Interviewer: How does a nanobody grip a surface where charged side chains lie among hydrophobic ones and exposed backbone? That is the problem posed by this bacterial UBC core domain-containing protein.

The target sequence is: MYQSPRMLRLEEDYRSIQELIKKSKFITFEAFGNPPERYIVTYTCRGIKLDALSKKIIPTNFHQVEIYLPTTYPRVKPNLEWLTFIYHPNIGSNRHVCLGGWAPSETLDRLCVRLGEMIQYKNYDEFDSLNVSAATWALQNKDKLPIDTRQLEENKVDMGNPYEVKFS

The starting nanobody is: QGQLVESGGGLVQPGGSLRLSCADAGDITDLTVMAWYRQAPGKERELVARILGDRPLFYADFVKGRFTISRDNAKSTLYLQMNSLKPEDTAMYYCARWDLDDPDKEYWGQGTRVTVSA

Designer: It has to bury nonpolar surface while finding partners for polar groups. Every structure and outcome here comes from computational prediction, not measurement. Numbering runs sequentially along each chain, without an antibody scheme, and residues are the binder's unless assigned to the target.

Interviewer: The first round is D99G, in CDR3. What happens?

Designer: D99 has no consistent target contact, yet the edit ranks lower, and no reliable binding pose emerges. Glycine may loosen the loop. The start remains the working design.

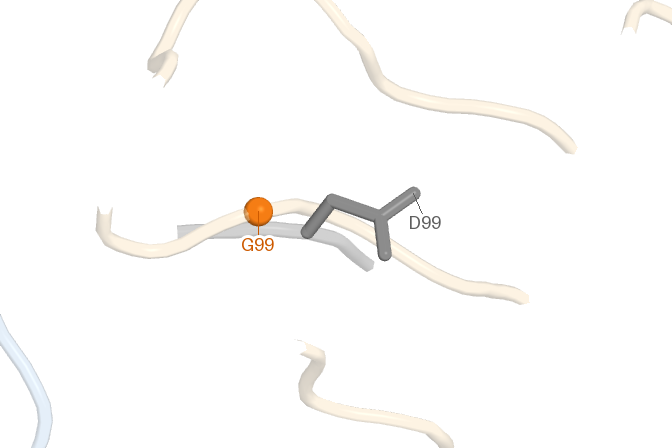
D99G, with the old side chain gray and the new orange; target residues, elsewhere blue, are too distant to appear. Throughout, dashed lines are the polar contacts of just the one model drawn; the text goes by what most predictions agree on, which may be fewer bonds.

Interviewer: What about F58S+D99N+D102R?

Designer: F58 in CDR2 rests against target I21, T28 and F29, while D102 in CDR3 grazes target R150. Predicted affinity is lower, and the placement is uncertain. Losing the aromatic ring could matter, but that edit isn't isolated.

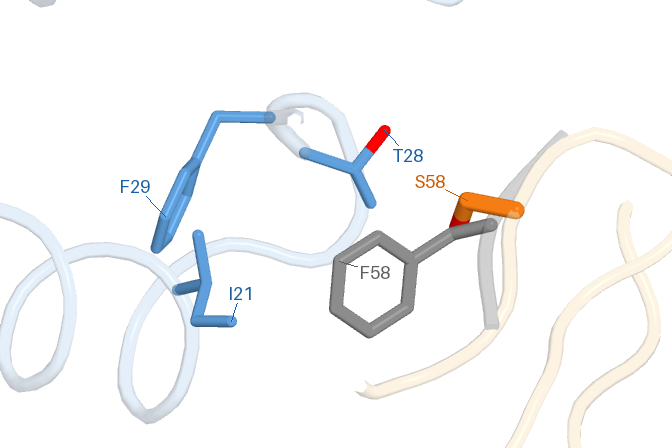
F58S laid onto the earlier pose, beside target I21, T28 and F29.

Interviewer: And V33T+F58Y+E106D?

Designer: V33 in CDR1 brushes target T44, F58 covers its patch, and E106 in CDR3 pairs with target K25 but lies near target E154. The set ranks higher and becomes the working design. Y58 still meets target I21 and T28, D106 keeps the salt bridge without the like-charge neighbor, and framework W108 reaches target N161 and P162. Reduced repulsion may contribute, though no single edit can take credit.

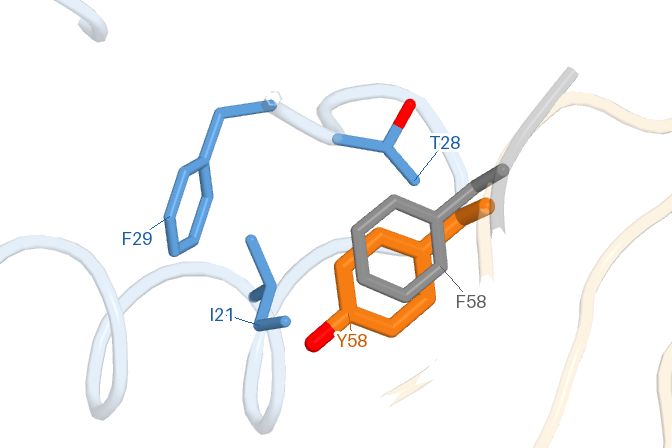
F58Y beside target I21, T28 and F29.

Interviewer: How does D99G fare on this background?

Designer: The backbone of D99 now hydrogen-bonds to target R150. The edit is predicted to be harmful, so aspartate stays. The variant has no dependable pose, again perhaps through loop flexibility.

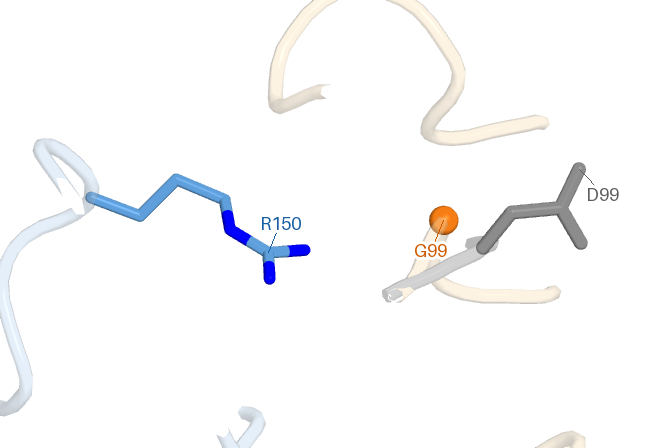
D99G beside target R150.

Interviewer: What does P103W do?

Designer: P103 in CDR3 lies against target R150. Tryptophan is inferior by the score. It touches target R46, D148 and R150, but W108 loses target N161 and P162, suggesting that bulk here disturbs packing elsewhere.

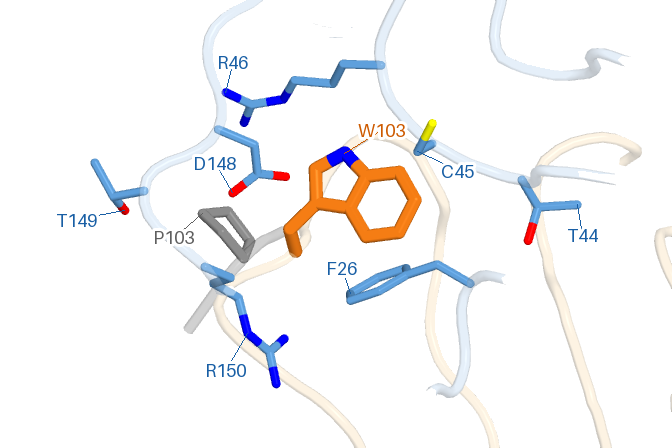
P103W among target residues including R46, D148 and R150.

Interviewer: And T32V, in CDR1?

Designer: T32 makes no lasting target contact. The edit is predicted to be helpful and is kept. Valine has no steady partner either, but T33 settles against target T44 and W108 bonds to the backbone of target M159, while W98 loses its bond to target K25. The effect is probably indirect, through loop shape.

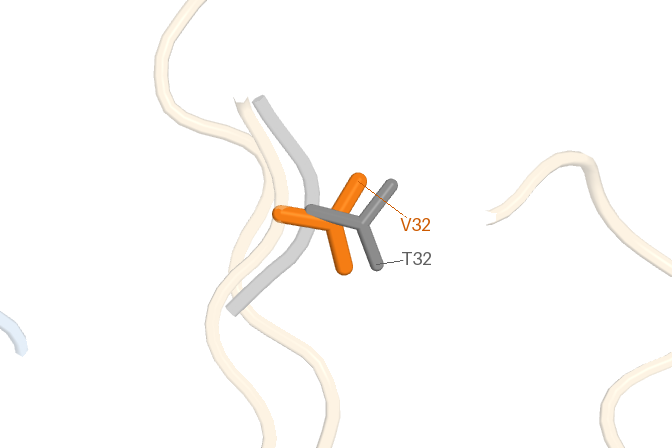
T32V, with no target residue near enough to draw.

Interviewer: Next door, what about T33A?

Designer: T33 sits against target T44. Alanine ranks lower. That contact disappears, which probably outweighs gains elsewhere, including a salt bridge from E44 to target K22.

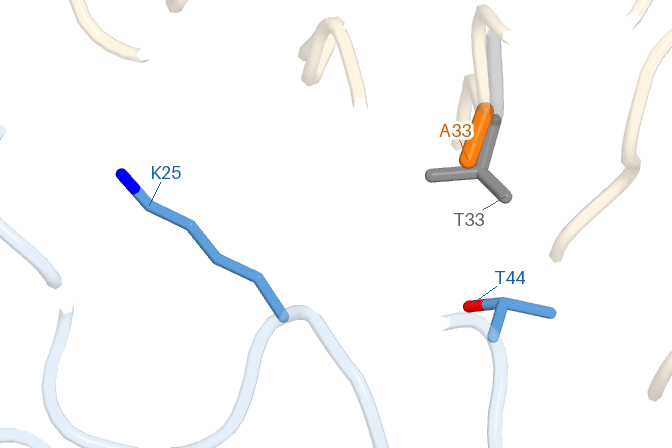
T33A near target K25 and T44.

Interviewer: How about P103D?

Designer: This replaces the proline resting on target R150, and is predicted to destabilize the complex. Aspartate forms salt bridges with target R46 and R150 but approaches the negative target D148. That repulsion, with the loss of T33's packing and W108's hydrogen bond, may cost more than the bridges return.

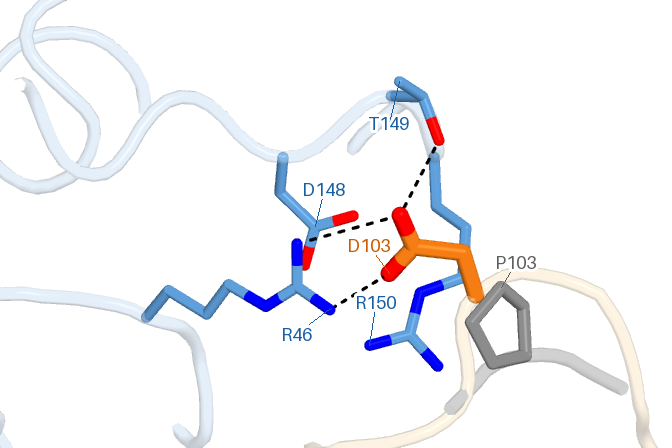
P103D near target R46, D148, T149 and R150.

Interviewer: What does D99G do with V32 present?

Designer: D99 still bonds to target R150 through its backbone. This time predicted affinity is much higher, and G99 joins the working design. That bond survives, L100 trades its own bond to target R150 for backbone pairing with target R46, and D106 and W108 add packing. Glycine may permit a better-fitting backbone shape. Only T32V separates this from the previous D99G variant, so the benefit appears to depend on it.

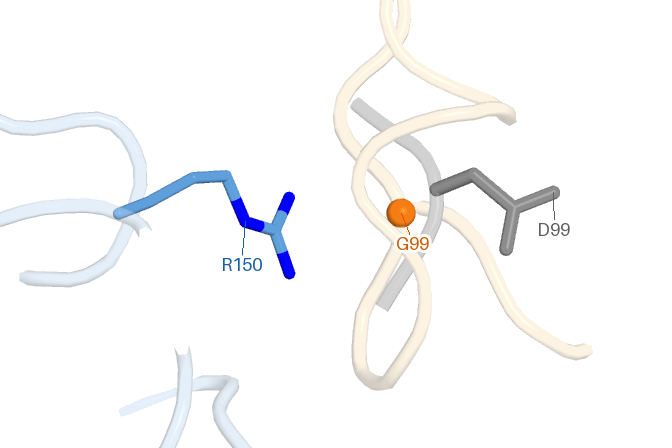
D99G next to target R150.

Interviewer: What happens with T33V+G99D+D106E?

Designer: T33 contacts target T44, G99 bonds to target R150, and D106 bridges target K25 and R150. Restoring these starting residues ranks far lower. V33 only skims its partner, E106 keeps just target K25, and framework R45 and L47 lose contacts. The shorter acid may fit better between the two positive charges, though the effects are entangled.

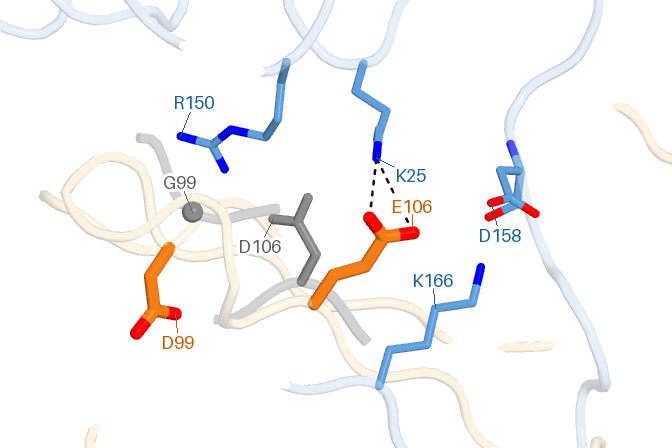
D106E and G99D with target K25, R150, D158 and K166.

Interviewer: And W98Q+D106Y+Y107M, all in CDR3?

Designer: W98 lies against target K25 and M159, D106 holds its salt bridges, and Y107 grazes target Y163. The combination is predicted to be very harmful. No convincing pose results, plausibly because aromatic packing and charge pairing go together.

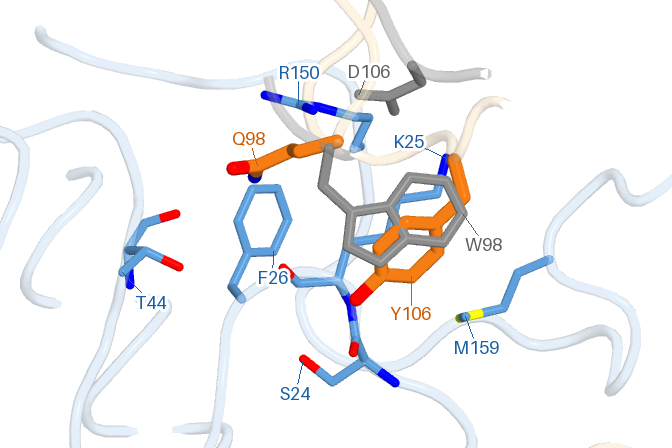
W98Q and D106Y laid onto the earlier pose, near target K25, R150 and M159.

Interviewer: In CDR2, what about R50W+R55L+Y58L?

Designer: R50 hydrogen-bonds to the target backbone at S24, K25 and I27. R55 brushes target F62, and Y58 covers target I21, T28 and F29. The variant is far inferior by the score. It docks differently, with W50 on target P5 and P74 and L58 on target L8, suggesting that the original anchoring is lost.

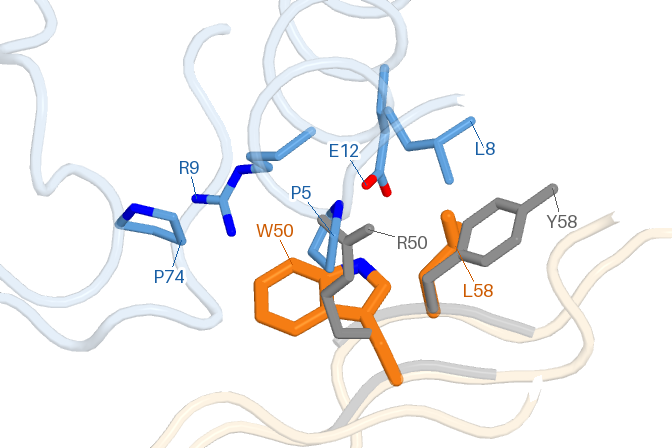
R50W and Y58L near target P5, L8 and P74, with the old binder laid onto the new pose.

Interviewer: What comes of T33S+G99A+D106S?

Designer: Between them, the old residues engage target T44, R150 and K25. Predicted affinity is much lower, with no trustworthy pose. Serine cannot replace D106's charge, though any of these edits could contribute.

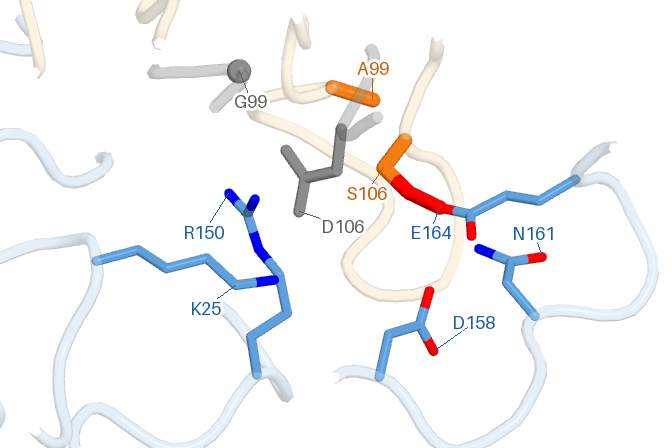
D106S and G99A near target residues including K25 and R150.

Interviewer: And R50G alone?

Designer: Besides bonding to the target backbone, R50 leans on target K25 and T28. Glycine is predicted to destabilize the complex severely. The binder finds no settled placement, which suggests this side chain is an anchor.

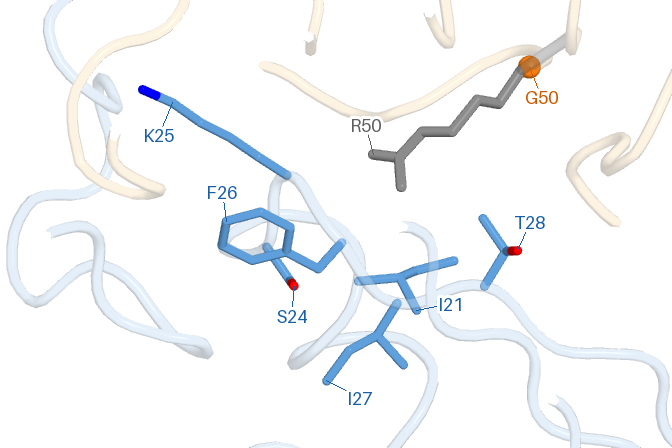
R50G laid onto the earlier pose, near target S24, K25, I27 and T28.

Interviewer: What about Y58K?

Designer: Y58 spans target I21, T28 and F29. Lysine ranks far lower and leaves the pose unresolved. A flexible, charged chain is probably a poor substitute for a ring on this largely nonpolar patch.

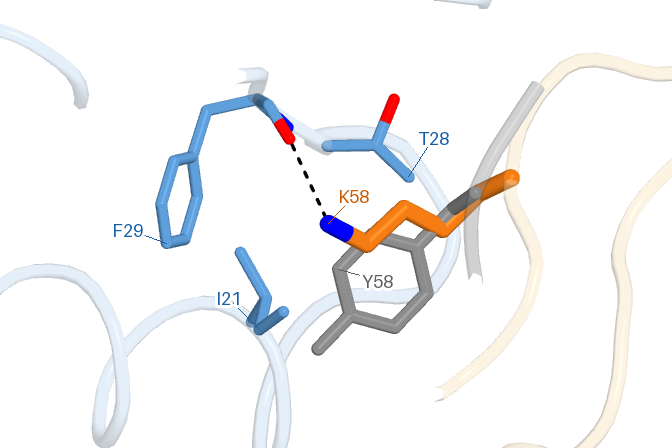
Y58K beside target I21, T28 and F29.

Interviewer: How does G99L fare?

Designer: G99 meets target R150 through its backbone. Leucine is predicted to be strongly harmful. The bond persists and others appear, but T33 loses target T44 and L47 loses target I21. A side chain here may reshape the loop and shift the binder.

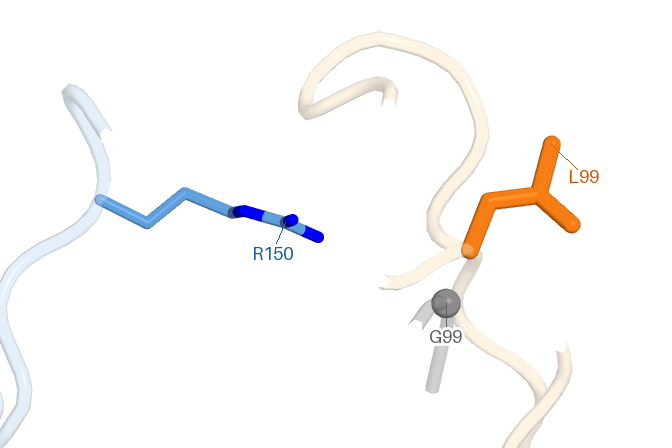
G99L beside target R150.

Interviewer: And L100Q+P103L+D106S?

Designer: L100 nestles against target T44 and N61 and pairs with the backbone of target R46. P103 touches target R150, and D106 bridges target K25 and R150. The set is far inferior by the score. Without a credible pose, contacts cannot show which edit is responsible.

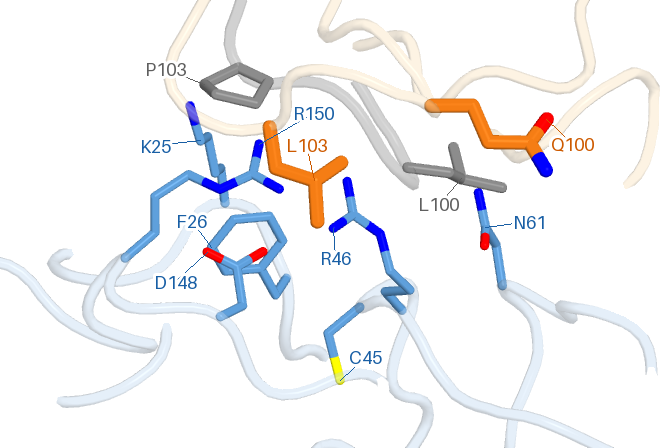
P103L and L100Q near target residues including R46, N61 and R150.

Interviewer: What does L100Q do by itself?

Designer: It replaces the same leucine on target T44 and N61, and predicted affinity is much lower. Glutamine hydrogen-bonds to target N61 but gives up target T44 and the backbone pairing with target R46, while T33 also loses its packing. Nonpolar fit seems to matter more here than an added polar bond.

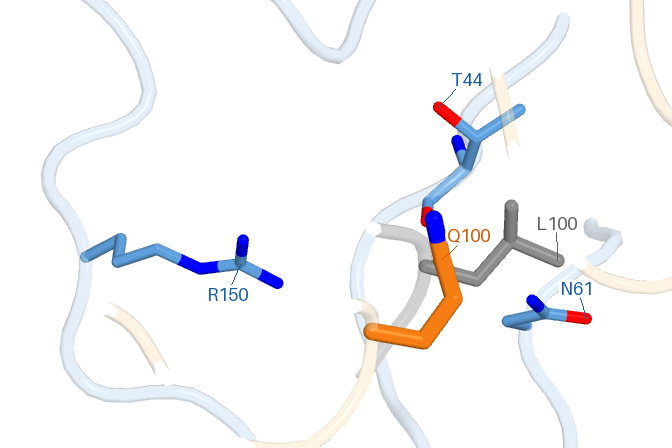
L100Q with target T44, N61 and R150.

Interviewer: Which design ranks highest overall?

Designer: The one carrying T32V+V33T+F58Y+D99G+E106D. It ranks far above the start, with a confidently predicted interface.

Its sequence is: QGQLVESGGGLVQPGGSLRLSCADAGDITDLVTMAWYRQAPGKERELVARILGDRPLYYADFVKGRFTISRDNAKSTLYLQMNSLKPEDTAMYYCARWGLDDPDKDYWGQGTRVTVSA

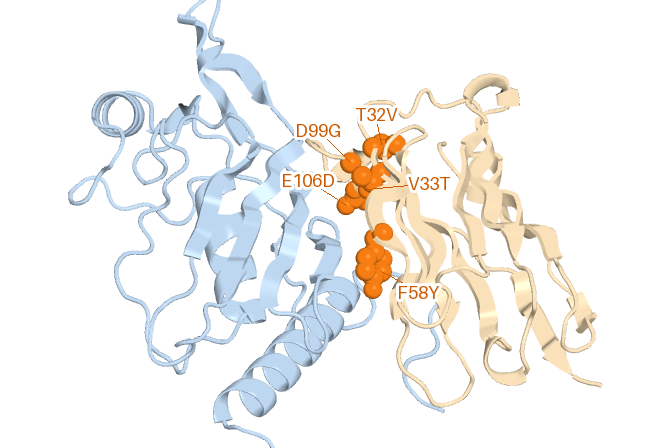
The final complex, with the target pale blue, the binder pale orange and side chains that differ from the start as orange spheres.

Interviewer: So what does this target want from a binder?

Designer: In CDR2, the predictions favor arginine at 50 to bond with exposed target backbone, and an aromatic ring at 58 over target I21, T28 and F29. In CDR3, they favor leucine at 100 and compact proline at 103. W98 and a short acid at 106, between target K25 and R150, also look useful, though neither is changed alone. T33 supplies packing against target T44, and glycine at 99 is favored only with V32 present. Framework residues, notably R45 and W108, extend the modelled interface along target V157 to E164.

The predictions disfavor stripping the side chain from 50, shrinking 33 to alanine, placing charge at 58 or 103, adding bulk at 99 or 103, and making 100 polar. A new salt bridge or hydrogen bond may not repay the packing lost elsewhere.